# Reading an antibody interface with a DUF4248 protein

The target is a DUF4248 domain-containing protein from Cytophagales, possibly just one domain of it. The binder is an antibody Fv with a heavy chain (HC) and a light chain (LC).

Target sequence: MKRWGVRMCTYKDLCALYGVSYKIIKQQLKPFEKEIGEKHGNFFSILQVIKIFEFLGEPSEIEIIYPVGYRPARVNHSPNTQ

Starting design: VH: QVQLVQSGAEVRKPGASTKVSCKASGYTFTSRFIHWVRQAPGQGLEWMGIINPRNGWKTYAQKLQGRVTMTRDTSTSTVYMELSSLRSEDTAVYYCARIGLNIDTLDSYLGYWGQGTLVTVSS VL: QSVLTQPSSVSGTPGQRVTISCSGSSSNIGDNNVNWYQQLPGTAPKLLIYGNNKRPSGVPDRFSGSKSGTSASLAISGLQSEDEADYYCAALDSSGNGWVFGGGTKLTVL

This is the structural model for those sequences.
Amino acid sequence: MKRWGVRMCTYKDLCALYGVSYKIIKQQLKPFEKEIGEKHGNFFSILQVIKIFEFLGEPSEIEIIYPVGYRPARVNHSPNTQ
Amino acid sequence: QVQLVQSGAEVRKPGASTKVSCKASGYTFTSRFIHWVRQAPGQGLEWMGIINPRNGWKTYAQKLQGRVTMTRDTSTSTVYMELSSLRSEDTAVYYCARIGLNIDTLDSYLGYWGQGTLVTVSS
Amino acid sequence: QSVLTQPSSVSGTPGQRVTISCSGSSSNIGDNNVNWYQQLPGTAPKLLIYGNNKRPSGVPDRFSGSKSGTSASLAISGLQSEDEADYYCAALDSSGNGWVFGGGTKLTVL
């Protein structure tokens, strides 16, 4: 299994990781935008990427390597949304 | 070895519904999005929508919004595509496909395809 | 009426080089990498090229891809009879919900 260390990501990087369009990534992140915060230029910081993985789920089949001592909480993604 | 096995061919009348299944094996079912793509006879490929098997999130092609429903059952590693109010132009081979990812180049693609399910809509 | 435009057919003789064009827009090919799929009769599509110009394991190096602006091209050199198939370009559409495809090009080997 390939290992991938959490790093700063652009929207384009997130699209590739999840295999979805830019429109879909923006749509999926919109309910969490306050928790994620504003991007730094074109990049989400490492901490913002960790939050995105909490909200959308990890892009699996690769081993995600988090910063030392950090473990993201699992957010229950509500099935109540349509 | 990644495998997507689809349910068998169907014949339906206009106005009816069809529900095609796609059983995944050879990987962690919840780890990658599943797409649906259809192909009318003698025509090209048309993307229909996507489902995230981890949480059930889904998005559909604009023109199919309101007629298509995608669901999954994690206990059987199976996704479903249901298309309602069928018309003759819905006659097609329906494919499920899983995203592949080359992590070194950060490239994604539709890397793994089911065998296809022919749905014929005729009166 | 596919979103990406391809010629409907292309032909060549064994040993020749053929190209298949794919034309799109800024929101798809302009912003996103192009993939190519080969579809043999009666079978599901198979990934042939990803990331504009990269070959997955098992695809011979006589297949190559390129992208310039909002257009892409697939080249097949040393044409063989087993290359007779339909070929589709594809890209994510940044303004849309998912993947968009070309209308497909039927390659005939004479």

All structures and outcomes here come from computer modelling, and none has been measured. Numbering runs sequentially along each chain. Binder residues are marked HC or LC, and unmarked residues belong to the target.

At the start, CDR-H3 lays HC Leu101, HC Ile103 and HC Leu106 across a patch that includes Trp4, Ala16, Leu17 and Ile62. Salt bridges join HC Asp104 to Lys2 and HC Arg98 to Glu61. CDR-H1 meets Val20 and Ser60, CDR-H2 reaches Ile24, Gln28, Phe32 and Gly57, and CDR-L3 lies along Val20, Ser21 and Lys23. This is the first working design, against which mutants are compared until one replaces it.

## 1. LC p.Asp31Gly

LC Asp31, in CDR-L1, only grazes Lys12. What happens without its acidic side chain?

Prediction: The mutant finishes level, and the working design stays. Glycine makes no lasting contact, while HC Ile50 picks up Ile24. The aspartate probably contributes little.

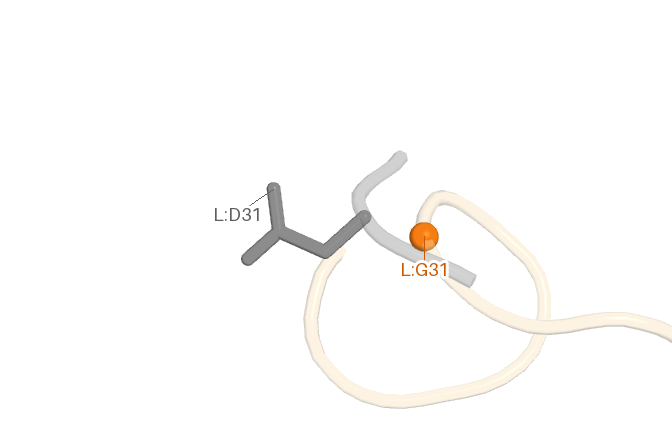
LC p.Asp31Gly has no target residue near enough to draw; close-ups show old side chains in gray, new ones in orange and target residues in blue. Only one of the repeated predictions is pictured each time, with dashes for its possible hydrogen bonds; the description keeps to bonds found in a majority of the models.

## 2. HC p.Phe33Arg and LC p.Gly98Arg

HC Phe33 in CDR-H1 rests on Val20, and LC Gly98 in CDR-L3 brushes Ser21. How do arginines fare here?

Prediction: The pair comes out far behind, with no reliable placement on the target. Bulky, charged side chains may fit this snug region poorly, but either mutation could be responsible.

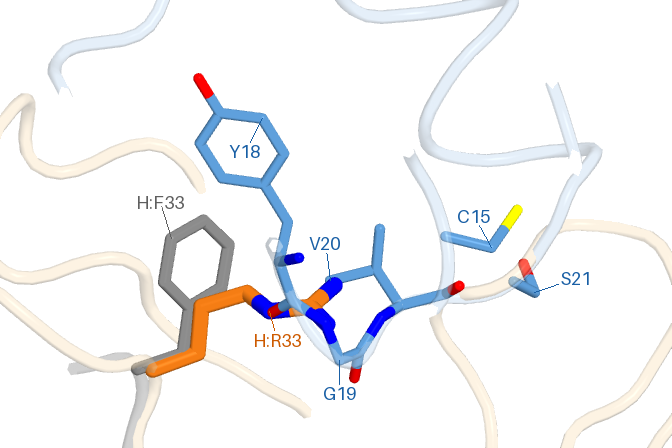
HC p.Phe33Arg is overlaid on the earlier design's pose, near Cys15, Tyr18, Gly19, Val20 and Ser21.

## 3. HC p.Asn55Gln

HC Asn55, in CDR-H2, lightly touches Leu56 and His77. Does a longer amide make a difference?

Prediction: The two designs run even, so asparagine stays. Glutamine hydrogen-bonds to the Phe55 backbone, a reminder that a new bond need not bring a net gain.

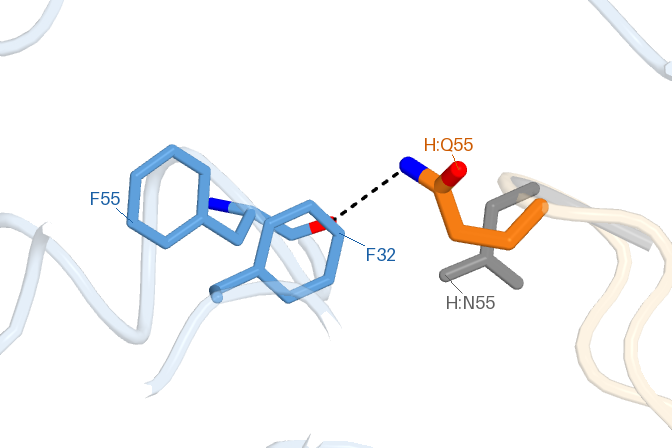
HC p.Asn55Gln is shown near Phe32 and Phe55, with the old binder overlaid on the new pose.

## 4. HC p.Arg54Tyr and HC p.Asp104Glu

HC Arg54 in CDR-H2 leans on Gly57, while HC Asp104 in CDR-H3 lies against Lys2 in a salt bridge. What do a ring and a longer acid do?

Prediction: This mutant comes out ahead and becomes the working design. The glutamate keeps the salt bridge. The tyrosine bonds to the Glu54 backbone and lies against Phe55, Leu56, Gly57 and His77. HC Asn52 and HC Asn55 gain backbone bonds to Leu56 and Phe55, respectively. A better-seated CDR-H2 is a plausible cause, though the mutations are not tested separately.

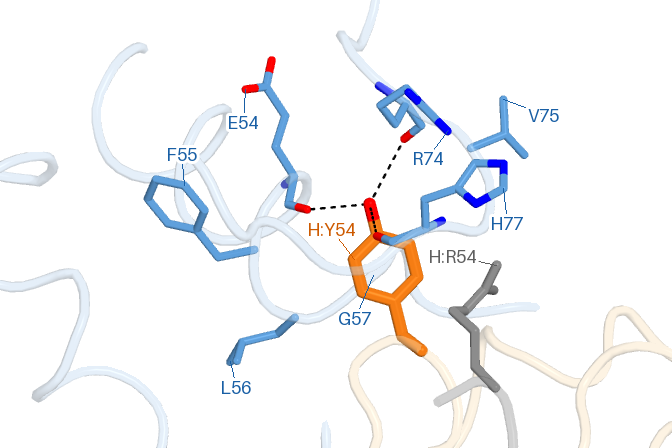
HC p.Arg54Tyr is shown with Glu54, Phe55, Leu56, Gly57 and His77.

## 5. LC p.Ser94Asp

LC Ser94, in CDR-L3, shares a backbone-to-backbone hydrogen bond with Lys23. What does a negative charge change?

Prediction: It is a draw, and serine remains. Aspartate forms a salt bridge with Lys12 and touches Tyr22, but the Lys23 bond goes and HC Trp57 leaves Phe32. Gains and losses may cancel.

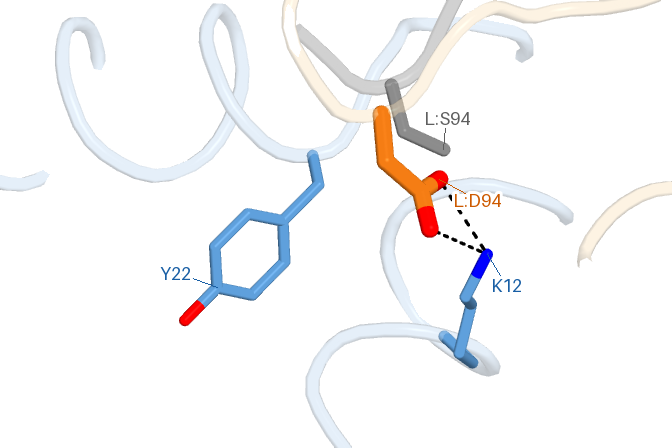
LC p.Ser94Asp is shown with Lys12 and Tyr22.

## 6. HC p.Asn52Lys

HC Asn52, in CDR-H2, hydrogen-bonds to the Leu56 backbone. Can lysine do the same job?

Prediction: Lysine comes out behind. It bonds to Gln28 instead, and HC Tyr54 loses its hold on Glu54 and Phe55. The short amide seems to help position the loop.

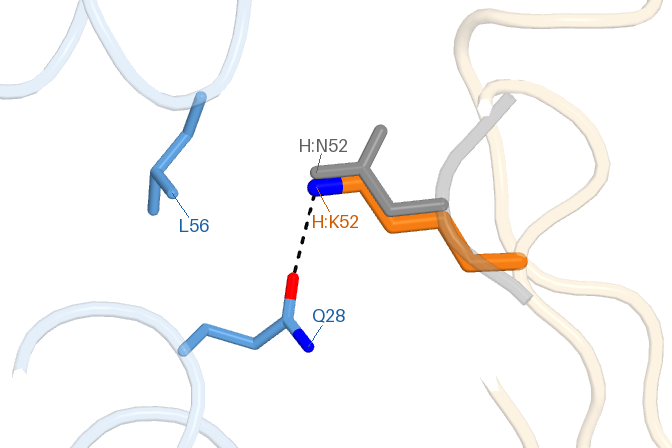
HC p.Asn52Lys is shown with Gln28 and Leu56.

## 7. HC p.Glu104Leu and HC p.Ser108Gly

In CDR-H3, HC Glu104 pairs with Lys2, and HC Ser108 skims Cys15, Ala16 and Gly19. What follows when both polar groups go?

Prediction: The mutant falls far behind. Neither new residue keeps a stable target contact, although HC Tyr112 gains a bond to Glu61. The lost salt bridge is one suspect, and a floppier loop from glycine is another.

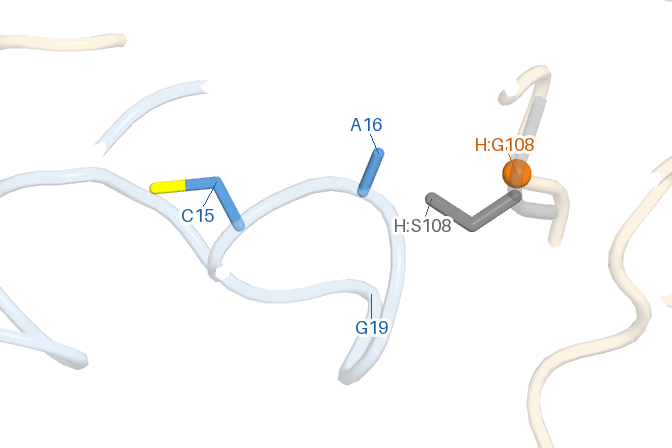
HC p.Ser108Gly is shown with Cys15, Ala16 and Gly19.

## 8. HC p.Ile99Trp

HC Ile99, in CDR-H3, sits against Gly19. How does a much larger side chain fare?

Prediction: Tryptophan lands far behind. It touches Leu17, Tyr18 and Gly19, but HC Ser31, HC Asn52 and HC Asn55 lose hydrogen bonds to the target. The ring may wedge the neighbouring loops away.

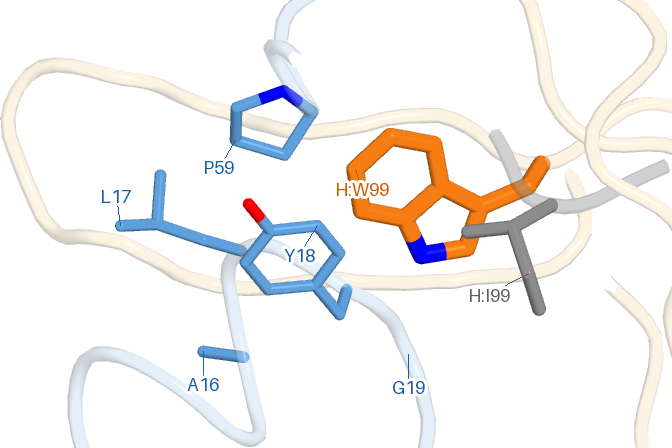
HC p.Ile99Trp is shown with Ala16, Leu17, Tyr18, Gly19 and Pro59.

## 9. HC p.Thr30Ala

HC Thr30, in CDR-H1, has no persistent contact with the target. Does trimming it matter?

Prediction: Little changes, and threonine is retained. Alanine also stays clear of the target, which suggests a peripheral position.

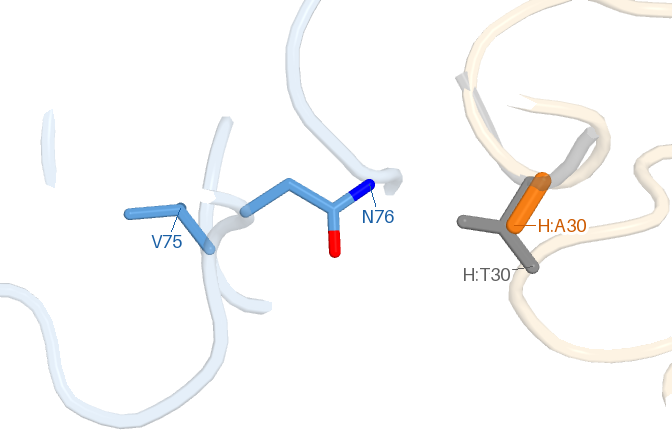
HC p.Thr30Ala is shown with Val75 and Asn76.

## 10. HC p.Arg32Asn

HC Arg32, in CDR-H1, bonds to the backbones of Leu17 and Ser60 and rests on Pro59. What does a short, neutral residue do here?

Prediction: Asparagine comes out ahead and enters the working design. It nestles against Ser60 and hydrogen-bonds to it, while HC Ser31 switches to a backbone-to-backbone bond with that residue. HC Phe33 gains Gln28 and HC Leu106 gains Ala16, though HC Trp57 leaves Phe32. The smaller side chain probably lets CDR-H1 settle closer.

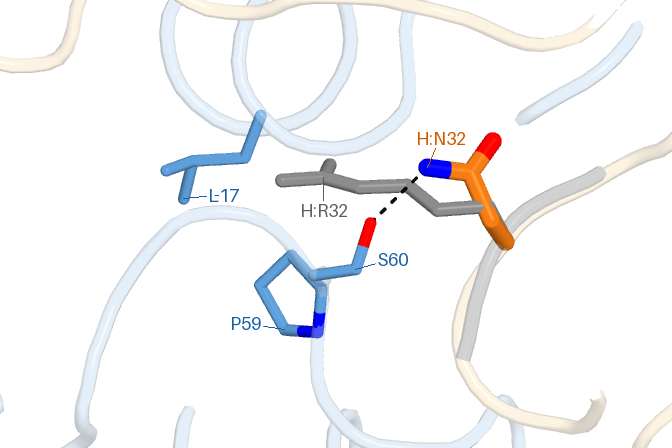
HC p.Arg32Asn is shown with Leu17, Pro59 and Ser60.

## 11. HC p.Ser108Arg

HC Ser108 now hydrogen-bonds to the Ala16 backbone. What does arginine's reach bring?

Prediction: The mutant trails by a wide margin. Arginine keeps that bond, adds bonds to Ser60 and the Leu17 backbone, and touches Tyr18 and Gly19. However, HC Leu106 loses Leu17 and HC Phe33 loses Gln28. Burying a large charged group may cost more than its bonds repay.

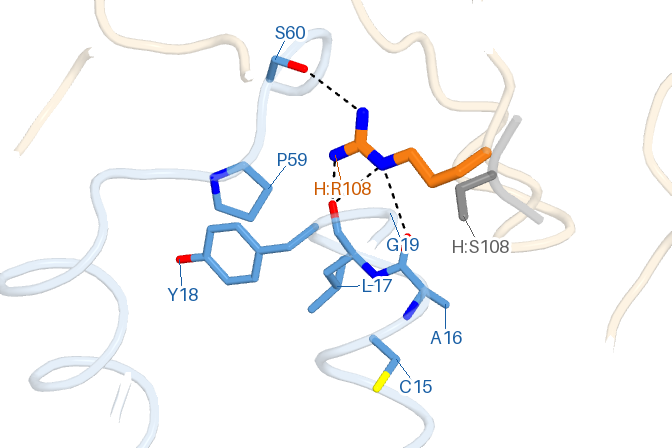
HC p.Ser108Arg is shown with Ala16, Leu17, Tyr18, Gly19 and Ser60.

## 12. HC p.Phe33Lys and HC p.Leu101Lys

HC Phe33 contacts Tyr18, Val20 and Gln28, while HC Leu101 in CDR-H3 lies against Leu17 and Glu61. Can lysines stand in?

Prediction: Together they come out far behind. HC Lys33 retains only Val20. HC Lys101 keeps Leu17 and bonds to Ser60, with no salt bridge to Glu61. CDR-H2 also sheds contacts. Charge on these largely nonpolar surfaces is a likely problem, though each mutation's share is unknown.

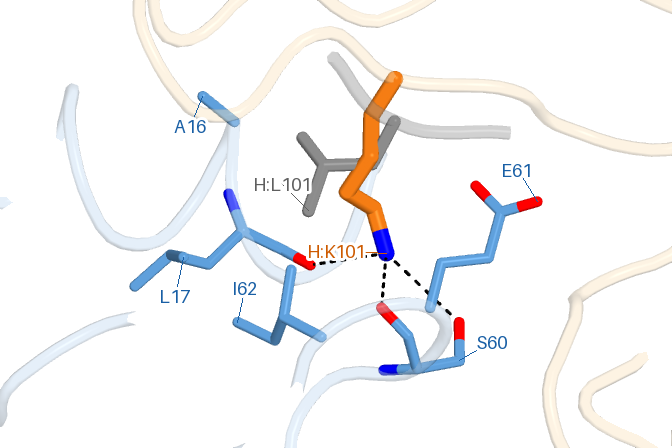
HC p.Leu101Lys is shown with Ala16, Leu17, Ser60, Glu61 and Ile62.

## 13. HC p.Asn52Ile

HC Asn52 now bonds to both Gln28 and the Leu56 backbone. How does a nonpolar residue of similar size compare?

Prediction: Isoleucine finishes behind. It touches Gln28 without hydrogen bonding, and HC Phe33 and HC Tyr54 both lose contact area. Like lysine, it gives up the Leu56 bond, which suggests that this link matters.

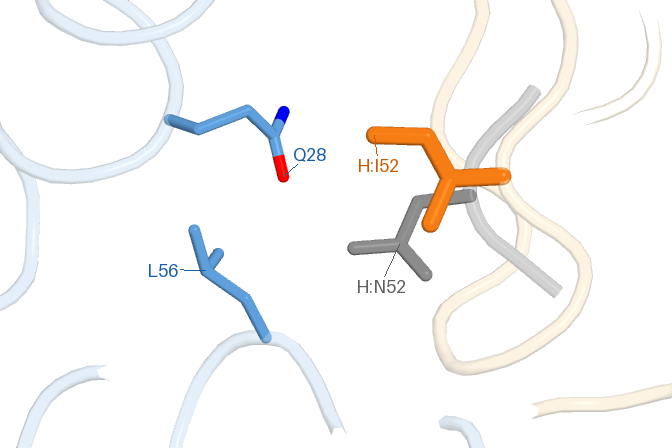
HC p.Asn52Ile is shown with Gln28 and Leu56.

## 14. HC p.Leu101Val and LC p.Asp31Pro

HC Leu101 lies against Leu17 and Glu61, and LC Asp31 grazes Lys12. What do valine and proline make of these sites?

Prediction: The pair comes out behind. Valine bonds to Glu61 through its own backbone but no longer reaches Leu17, while proline still brushes Lys12. The shorter side chain may be the cause, though proline could also distort CDR-L1.

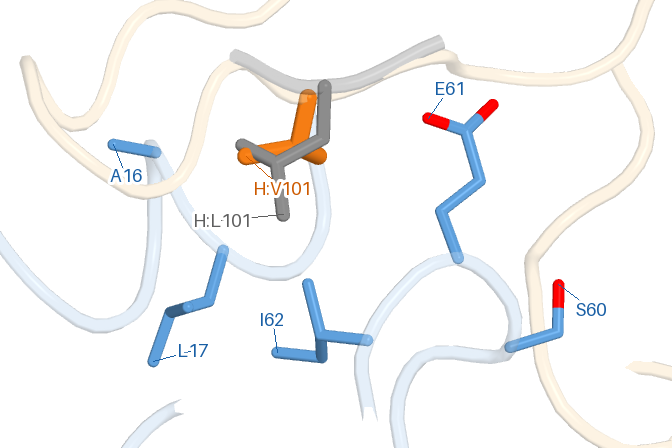
HC p.Leu101Val is shown with Ala16, Leu17, Ser60, Glu61 and Ile62.

## 15. HC p.Asn32Arg and HC p.Asp107Thr

HC Asn32 holds Ser60, whereas HC Asp107 in CDR-H3 makes no regular target contact. What if arginine returns alongside a threonine?

Prediction: This combination ends up behind. Arginine regains Leu17 and Pro59 and forms a salt bridge with Glu61, but HC Ser31 loses its backbone-to-backbone bond with Ser60. Threonine stays off the target. The result fits the earlier preference for asparagine, although threonine may contribute.

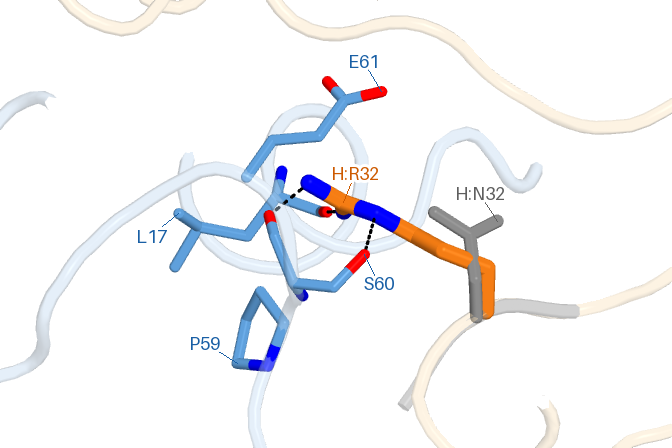
HC p.Asn32Arg is shown with Leu17, Pro59, Ser60 and Glu61.

## 16. HC p.Tyr54Pro and HC p.Leu106Ile

HC Tyr54 bonds to the Glu54 backbone and covers Glu54 through Gly57, plus Asn76. HC Leu106, in CDR-H3, rests on Asp13, Ala16 and Leu17. How much does shape matter here?

Prediction: The mutant drops far behind. Proline disengages from the target, and isoleucine only skims Asp13 and Ala16. Both sites lose packing, so both may contribute.

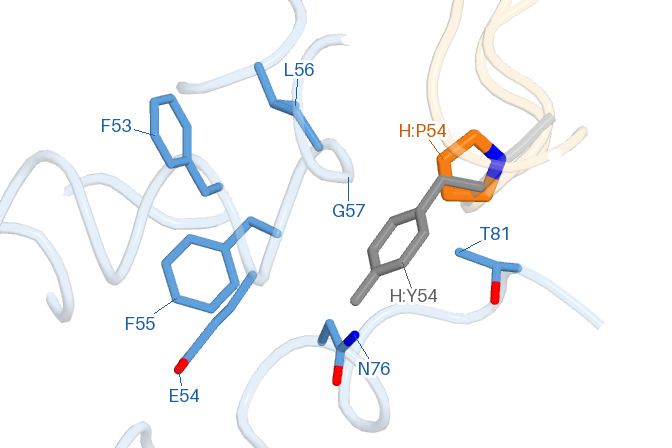
HC p.Tyr54Pro is shown with Glu54, Phe55, Leu56, Gly57 and Asn76.

## 17. HC p.Ile103Met

HC Ile103, in CDR-H3, fits against Lys2, Trp4 and Ile62. Is methionine equivalent?

Prediction: Methionine comes out behind. It keeps Trp4 and Ile62 but trades Lys2 for Leu17, and HC Leu106 loses Ala16. The stiffer, branched isoleucine may hold the loop in place better.

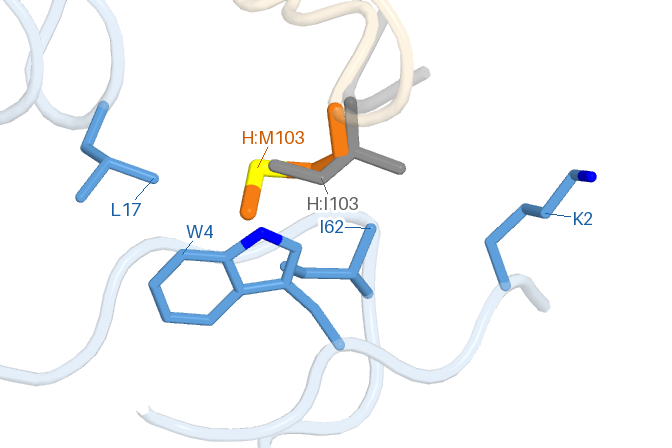
HC p.Ile103Met is shown with Lys2, Trp4, Leu17 and Ile62.

## 18. HC p.Lys58Leu and LC p.Gly96Asp

HC Lys58 in CDR-H2 lightly touches Gln28, and LC Gly96 in CDR-L3 bonds to Ser21 through its own backbone. What do new side chains change?

Prediction: The mutant ties, and neither mutation is kept. Both contacts persist, probably because one is marginal and the other needs no particular side chain.

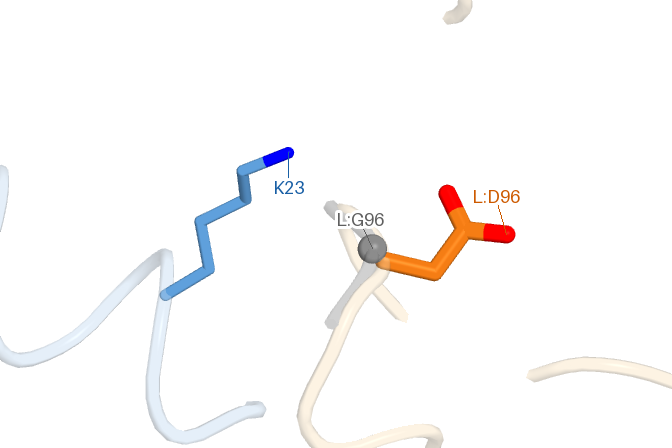
LC p.Gly96Asp is shown with Lys23.

## What this target wants

The best design carries HC p.Arg32Asn, HC p.Arg54Tyr and HC p.Asp104Glu. It comes out far ahead of the start in the prediction, with moderate confidence in its modelled interface.

Final design: VH: QVQLVQSGAEVRKPGASTKVSCKASGYTFTSNFIHWVRQAPGQGLEWMGIINPYNGWKTYAQKLQGRVTMTRDTSTSTVYMELSSLRSEDTAVYYCARIGLNIETLDSYLGYWGQGTLVTVSS VL: QSVLTQPSSVSGTPGQRVTISCSGSSSNIGDNNVNWYQQLPGTAPKLLIYGNNKRPSGVPDRFSGSKSGTSASLAISGLQSEDEADYYCAALDSSGNGWVFGGGTKLTVL

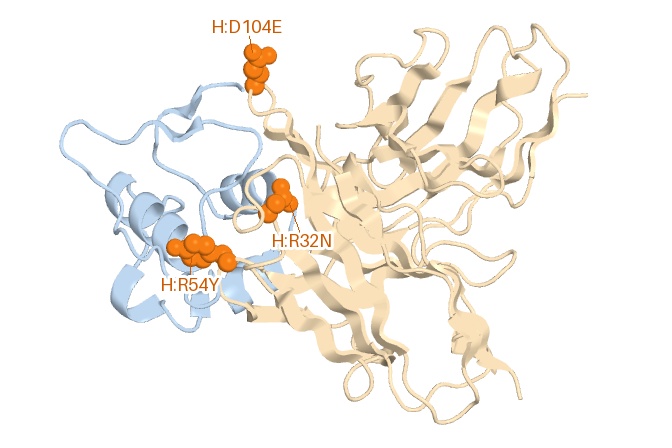
The whole final complex shows the target in pale blue, the binder in pale orange and the side chains that differ from the start as orange spheres.

In CDR-H3, the predictions favor closely fitted nonpolar residues: HC Ile99 at Gly19, HC Ile103 at Trp4 and Ile62, and HC Leu101 and HC Leu106 around Leu17. They also favor an acid at HC position 104 facing Lys2 and a small serine at HC position 108 beside Ala16. HC Arg98 pairs with Glu61, but is never varied.

In the other heavy-chain loops, they favor short amides, with HC Asn32 at Ser60 and HC Asn52 at Gln28 and Leu56. Aromatic rings suit HC position 33, over Tyr18 and Val20, and HC position 54, along Glu54 to Gly57. The evidence for the rings, the leucines and the acid comes from paired mutations and is less certain.

The predictions disfavor extra bulk at HC position 99 and long positive side chains at HC positions 32, 52 and 108, and probably 33 and 101. Changes at the rim leave the outcome about the same. Added contacts alone are a poor guide here, since several mutants gain them while their neighbours lose their fit.